# Reading a minibinder interface through its substitutions

The target is a bacterial YdhG-like domain-containing protein, with this sequence: MSETNQCESLEAYFNAQPEKTKQALLKLKECNLEVIPNTTELFNYNIPAYTLVEEGKREQQIMIAGYENHVGFYPNSTTIEKFKTELNGNKTGKGTVQFPLDKPLPKELIIKMIKFRLELLNTTKT

The starting design is a 77-residue minibinder: SLRERLRKELAKLQHEMNILLFLMAMDEDDIARYRAAGTEESRKKIKSSRQEFREYFKQYKAVKKRFDEVLEELENQ

Modelled complex:
Amino acid sequence: MSETNQCESLEAYFNAQPEKTKQALLKLKECNLEVIPNTTELFNYNIPAYTLVEEGKREQQIMIAGYENHVGFYPNSTTIEKFKTELNGNKTGKGTVQFPLDKPLPKELIIKMIKFRLELLNTTKT
Amino acid sequence: SLRERLRKELAKLQHEMNILLFLMAMDEDDIARYRAAGTEESRKKIKSSRQEFREYFKQYKAVKKRFDEVLEELENQ
């Protein structure tokens, strides 16, 4: 396995980040733990993910990712659309948002998004 | 060095491919769940999830092509 292409563990992933990125990722992790204290931290596709429910499958997880100048937060498309106004100052995709490292993470907004994502899951029985 | 820059670029491209694969897998899981539900609302959600999957796959192919180009350049150093 080539070390040059991807990290092989969560510890390696976090330790490979620039220090500011690592600290921002840790704050994102803390937001998930605050909403879901019993979340399981997973390393799917060599990217950190956090379960919304016990033994949650991939669509029942929230992924986070580290970049050189921002962190990525991946709650899902419905959640991004719900908070579109509050996210107006951030780069977003259909199910993605970037939080730049030169600004404080909006902890209260992120917690609201995780809570909404959890509530959305509880109202869907499919 | 050039080799170091190319290795960093490969890592970035692999990271992006990993994210896209995860997102596509989530769409596949959603489609399977919606198919099991069998409602008019879930059929609309299947269409949306398939469209999202196609957009991610298009992005994945572009990233993969760039990855292969960078890898070839690194091997020629």

The site on the target includes strand residues I47, M63 and Y74, helix residues Y13 and S77, and loop residues such as T4, N5, Q6, Y45, R58, Y67 and K94. The binder meets it mainly with its first helix. Every structure and every effect on binding described here is computed, not measured.

Each mutant is made from the current lead, initially the starting design, and compared with it. Substitutions always refer to the binder.

## 1. I19A

Q: Binder I19, in the first helix, packs against target I47. May I ask whether I19A is bad news for binding?

A: Yes, the prediction is bad news. Alanine only grazes target I47, M63, Y67 and Y74, and binder Q14 and N18 lose contacts with target Q6. A lone methyl group is probably too small to fill this hydrophobic patch.

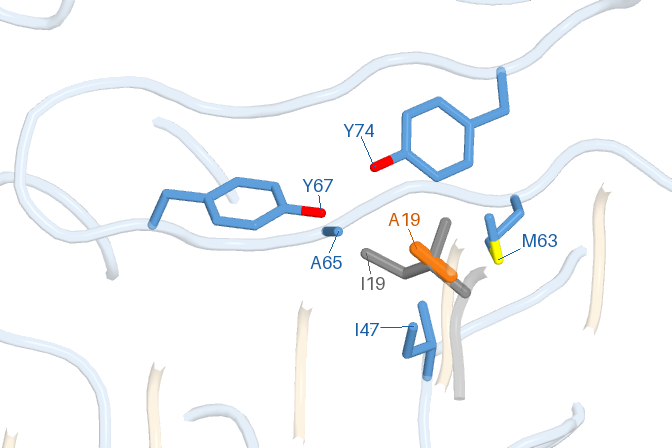
I19A near target I47, M63, Y67 and Y74, with the old side chain in gray, the new one in orange and target residues in blue. The close-ups each come from a single predicted structure, whose polar contacts are dashed; the text counts only contacts that most of the models share.

## 2. F22S

Q: About a turn along the helix, binder F22 lies against target Y45 and M63. Which way does F22S shift predicted affinity?

A: Downward. Serine still touches both residues, but binder A25 loses target R58 and binder N18 loses its hydrogen bond to target Q6. A small polar side chain likely offers much less surface to bury than a phenyl ring.

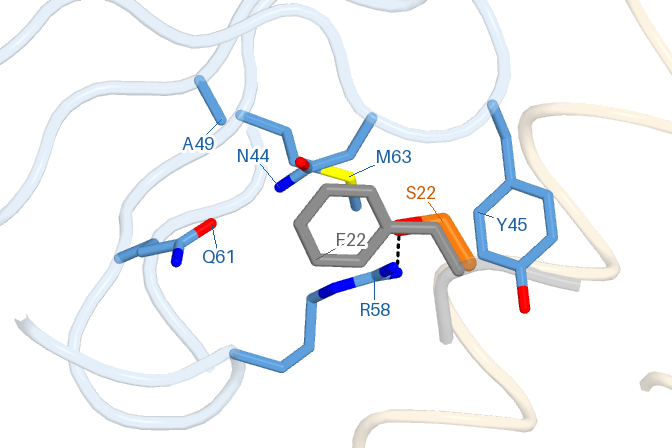
F22S with target Y45, R58 and M63.

## 3. I19V

Q: Return to binder I19 and its contact with target I47. Is I19V worth pursuing for binding?

A: Yes, it is predicted to bind better, and it becomes the current lead. Valine keeps target I47 and adds Y74. Branched like isoleucine but one carbon smaller, it may let the helix settle against the strands while filling space that alanine leaves empty.

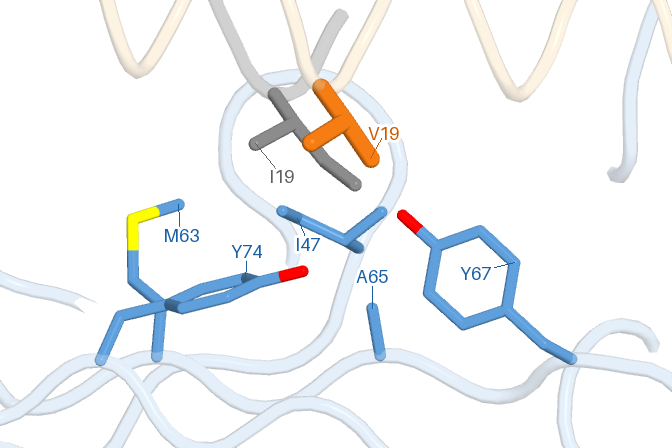
I19V with target I47, M63 and Y74.

## 4. F22Y

Q: In the I19V lead, binder F22 touches target Y45, R58, M63 and Y74. If you don't mind my asking, is F22Y bad news?

A: Neither good nor bad: predicted binding is about the same, so the lead stands. Tyrosine trades target Y74 for N44 and keeps the other contacts. The ring probably preserves most of the packing, while the hydroxyl brings no evident benefit.

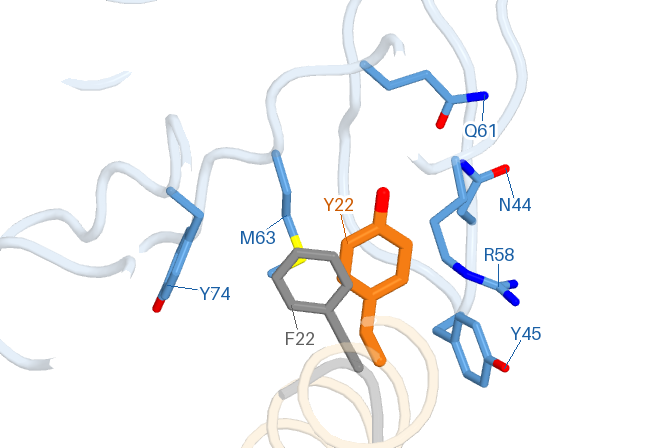
F22Y with target N44, Y45, R58, M63 and Y74.

## 5. H15M

Q: Binder H15, also in the first helix, hydrogen-bonds to target Y13 and packs against Y13 and Y67. In which direction does H15M move affinity?

A: Sharply downward, by prediction. Methionine touches target Y13, A65 and Y67, but the hydrogen bond disappears and the binder shifts on the target. Hydrophobic contact alone seems unable to replace a polar ring that may help fix the helix in position.

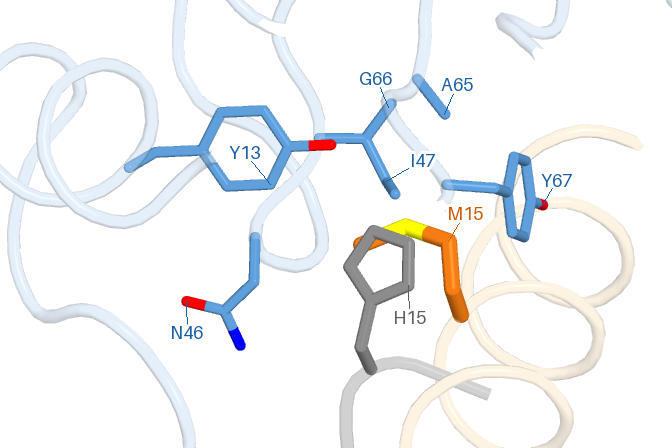
H15M with target Y13, A65 and Y67.

## 6. H15W

Q: Consider binder H15 again, resting against target Y13 and Y67. Does H15W deserve pursuing?

A: No, it is expected to bind worse. Tryptophan touches target C7, Y13, A16 and Q17, giving up both Y67 and the hydrogen bond to Y13. The double ring is probably too bulky for the space histidine occupies.

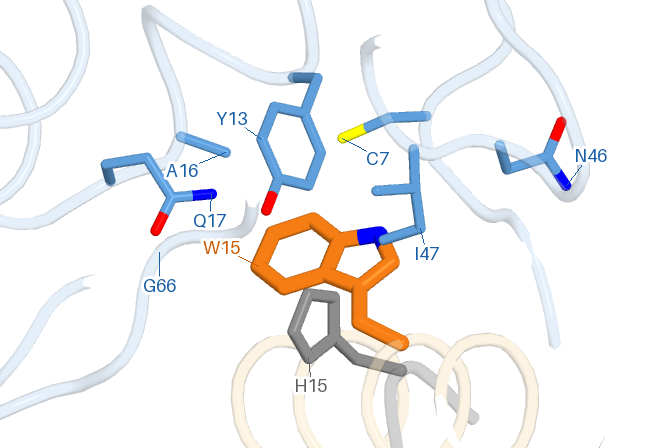
H15W with target C7, Y13, A16 and Q17.

## 7. Y34I

Q: Binder Y34, late in the first helix, only brushes target S77. Would Y34I be bad news for binding?

A: Neither good nor bad, the prediction says, and the lead is kept. Isoleucine makes no lasting contact with the target. Elsewhere, binder F22 exchanges target Y74 for N44 and A49. The tyrosine's faint contact apparently contributes little.

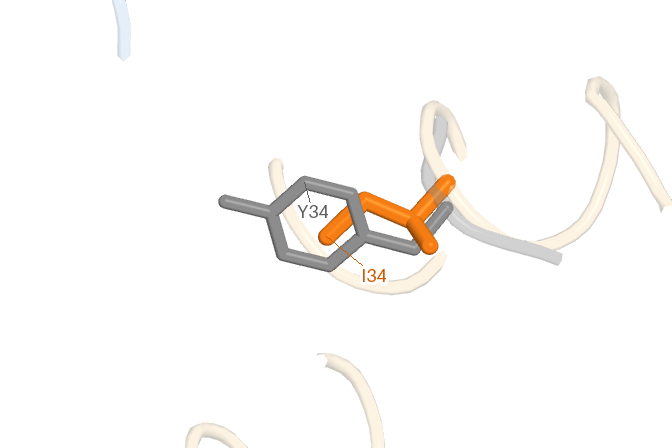
Y34I, with the old binder laid onto the new pose and no target residue close enough to draw.

## 8. L10R

Q: Binder L10, early in the first helix, makes only glancing contact with target N5. Which way does L10R shift affinity?

A: Upward; predicted affinity rises, and L10R/I19V becomes the current lead. Arginine packs against target T4 and hydrogen-bonds to it, although binder N18 loses its bond to target Q6. A long side chain with a polar tip plausibly suits this polar loop better than leucine does.

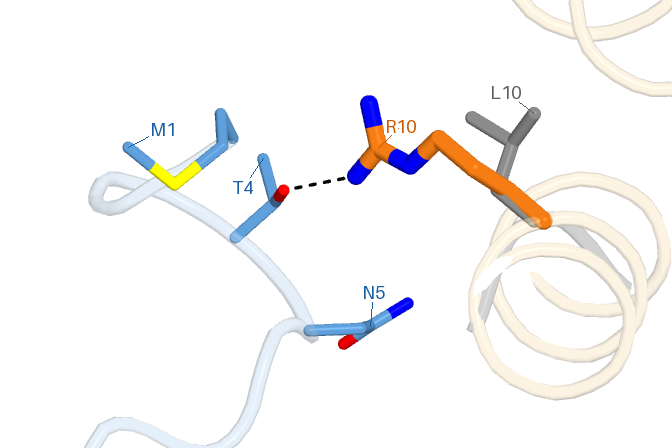
L10R with target M1, T4 and N5.

## 9. F22Y

Q: In L10R/I19V, binder F22 still touches target Y45, R58, M63 and Y74. Is F22Y worth pursuing in this background?

A: No, here it is predicted to bind worse. Tyrosine hydrogen-bonds to target N44 and Q61 but again leaves Y74. Binder R10 stops packing against target T4, and hydrogen bonds from binder D30 to target S77 and from binder E52 to the target K94 backbone vanish. Accommodating the hydroxyl may disturb distant contacts, at a cost that depends on the rest of the binder.

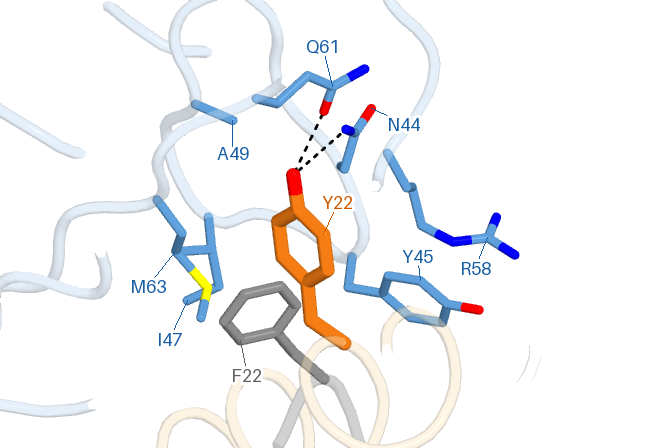
F22Y with target N44, Y45, R58, Q61 and M63.

## 10. M26Q

Q: Binder M26, a turn beyond F22, lies against target G95 in a loop. May I ask whether M26Q is bad news?

A: Yes, computed binding is weaker. Glutamine packs against target R58 and hydrogen-bonds to the backbone of R58 and Q61. The binder shifts, losing its contact with target Y74 through F22 and its bonds through D30 and E52. The amide may draw the helix toward new partners at the expense of existing ones.

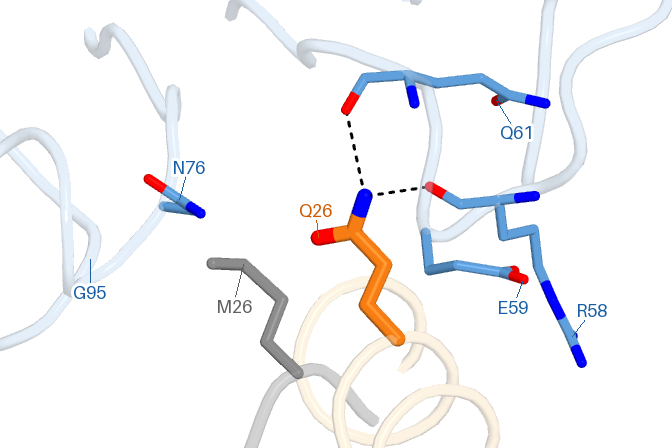
M26Q with target R58, Q61 and G95.

## 11. D30Y

Q: Binder D30, another turn along, hydrogen-bonds to target S77. In which direction does D30Y move affinity?

A: Neither direction; predicted affinity is about unchanged, and the lead stays. Tyrosine gives up the hydrogen bond and rests against target E59, while binder V19 gains target M63. New packing may roughly offset what is lost.

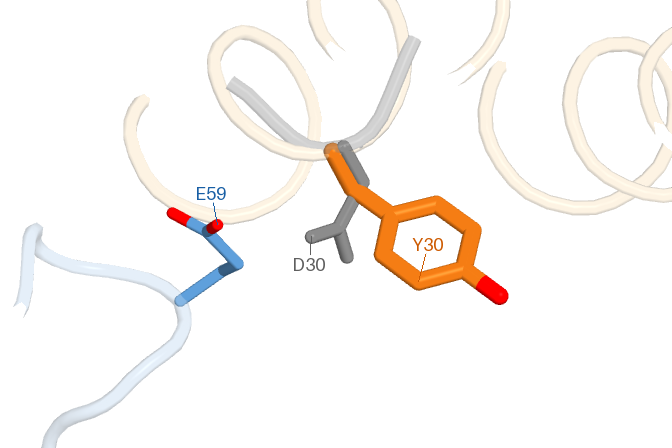
D30Y with target E59, the old binder laid onto the new pose.

## 12. F22Q

Q: Take binder F22 once more, among target Y45, R58, M63 and Y74. Is F22Q worth pursuing?

A: No, it is predicted to bind far worse. Glutamine touches target N44, Y45 and M63 but loses R58 and Y74, and binder L21 comes away from target Y45. Together with the serine and tyrosine mutants, this suggests that the position favors a flat, nonpolar ring.

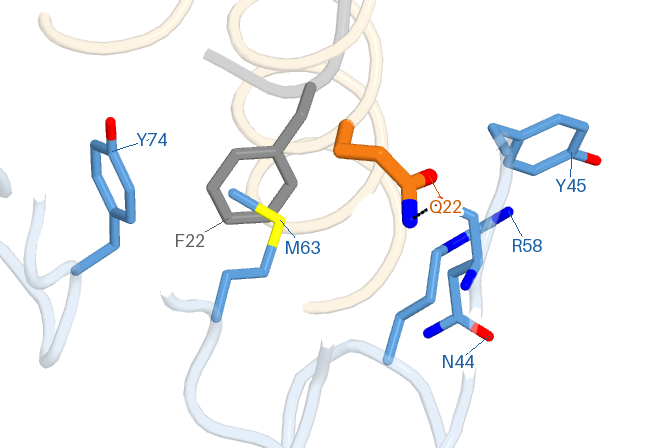
F22Q with target N44, Y45, R58, M63 and Y74.

## 13. L21M

Q: The neighboring binder residue, L21, packs against target Y45. Might L21M be bad news for binding?

A: Yes, the model expects weaker binding. Methionine still touches target Y45, while binder R10 loses its packing with target T4 and binder D29 with target E59. The longer, more flexible side chain may pay more to be held still without gaining a partner.

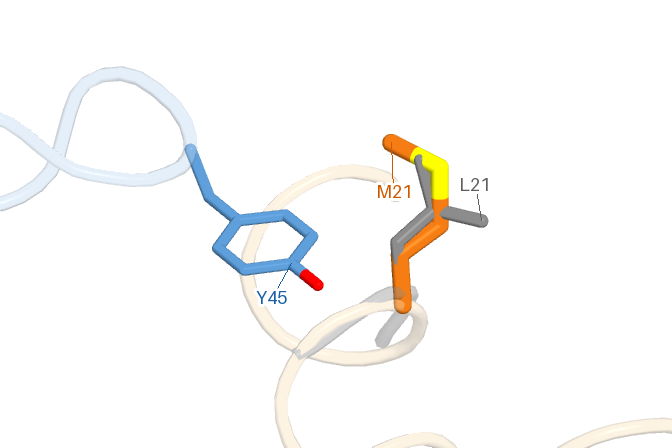
L21M with target Y45.

## 14. L21T

Q: Stay with binder L21 against target Y45. Which way does L21T shift affinity?

A: Upward, by prediction, and L10R/I19V/L21T becomes the current lead. Threonine keeps target Y45, and binder A11 gains contact with target N5. A compact side chain may let the helix sit more comfortably, though the contacts change too little to settle the reason.

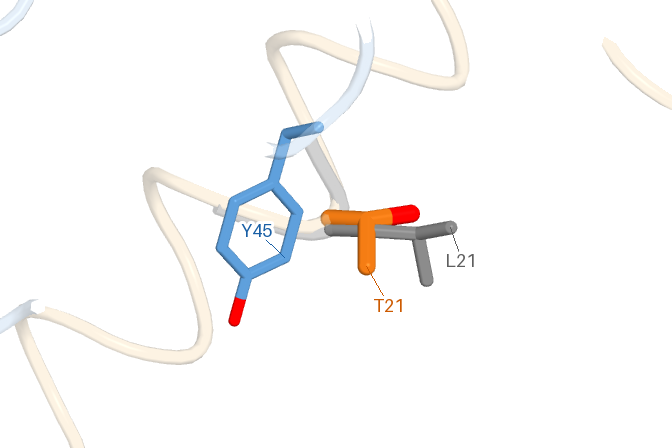
L21T with target Y45.

## 15. H15N

Q: In this lead, binder H15 retains its hydrogen bond to target Y13 and its packing with Y13 and Y67. Is H15N worth pursuing?

A: No, predicted binding is far worse. Asparagine hydrogen-bonds to target Y13 and to the G66 backbone, but packs against neither tyrosine. Methionine offers packing without the bond and asparagine the bond without packing, so histidine's advantage probably lies in supplying both at the right size.

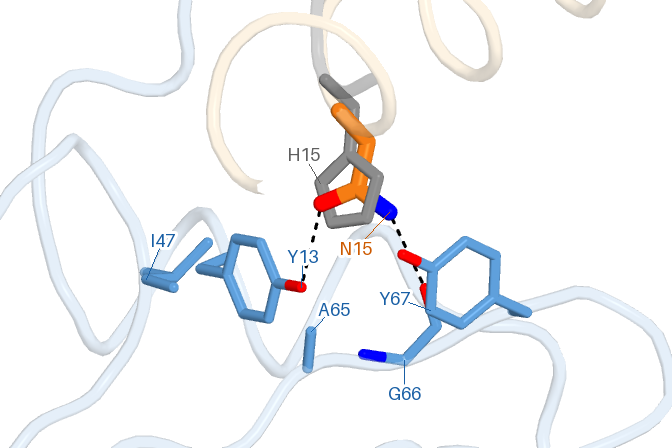
H15N with target Y13, G66 and Y67.

## 16. Y34M

Q: Binder Y34 still just skims target S77. May I ask whether Y34M is bad news?

A: Yes, very bad news for predicted binding. Methionine has no steady target contact, and binder A11, M26 and R33 lose contacts with target N5, G95 and S77, respectively. Isoleucine also lacks a target contact yet is tolerated in an earlier lead, so the contacts at this position do not explain the drop.

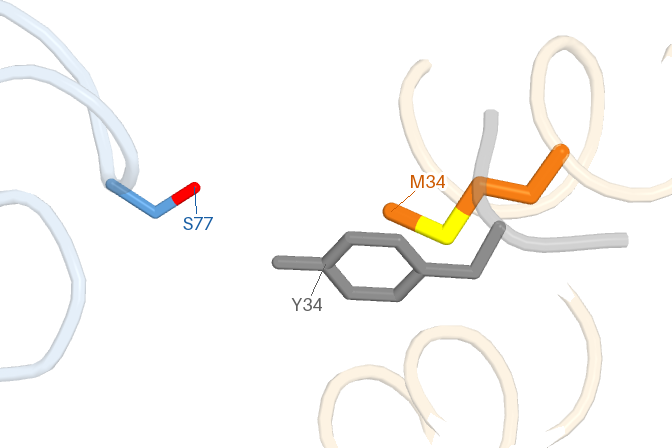
Y34M with target S77.

## The resulting design

The best design overall is L10R/I19V/L21T. It has a confidently modelled interface and is predicted to bind far better than the starting design.

Its sequence is: SLRERLRKERAKLQHEMNVLTFLMAMDEDDIARYRAAGTEESRKKIKSSRQEFREYFKQYKAVKKRFDEVLEELENQ

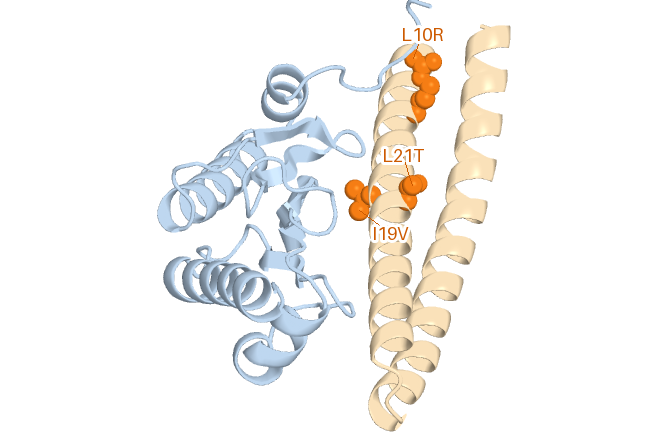
The whole final complex, with the target in pale blue, the binder in pale orange and the side chains that differ from the start as orange spheres.

## What this target wants from a binder

The predictions favor a helix anchored by binder H15 and F22. Position 15 does best with histidine, which both hydrogen-bonds to target Y13 and packs against Y13 and Y67. Position 22 does best with phenylalanine among target Y45, R58, M63 and Y74; tyrosine is at best neutral.

Around these anchors, the predictions favor valine at binder position 19 against target I47 and Y74, compact threonine at 21 against target Y45, and arginine at 10 reaching target T4. At 26, methionine beside target G95 is preferred to glutamine. Binder D30 can give way to tyrosine with little predicted change. The final model also has salt bridges from binder D29 to target R58 and from second-helix K45 to target E81, though no mutant tests them.

The predictions argue against replacing H15, shrinking position 19 to alanine, putting serine or glutamine at 22, and using methionine at 21 or 34. They also caution against trusting a new hydrogen bond by itself, since several mutants gain one while losing packing and are predicted to bind worse.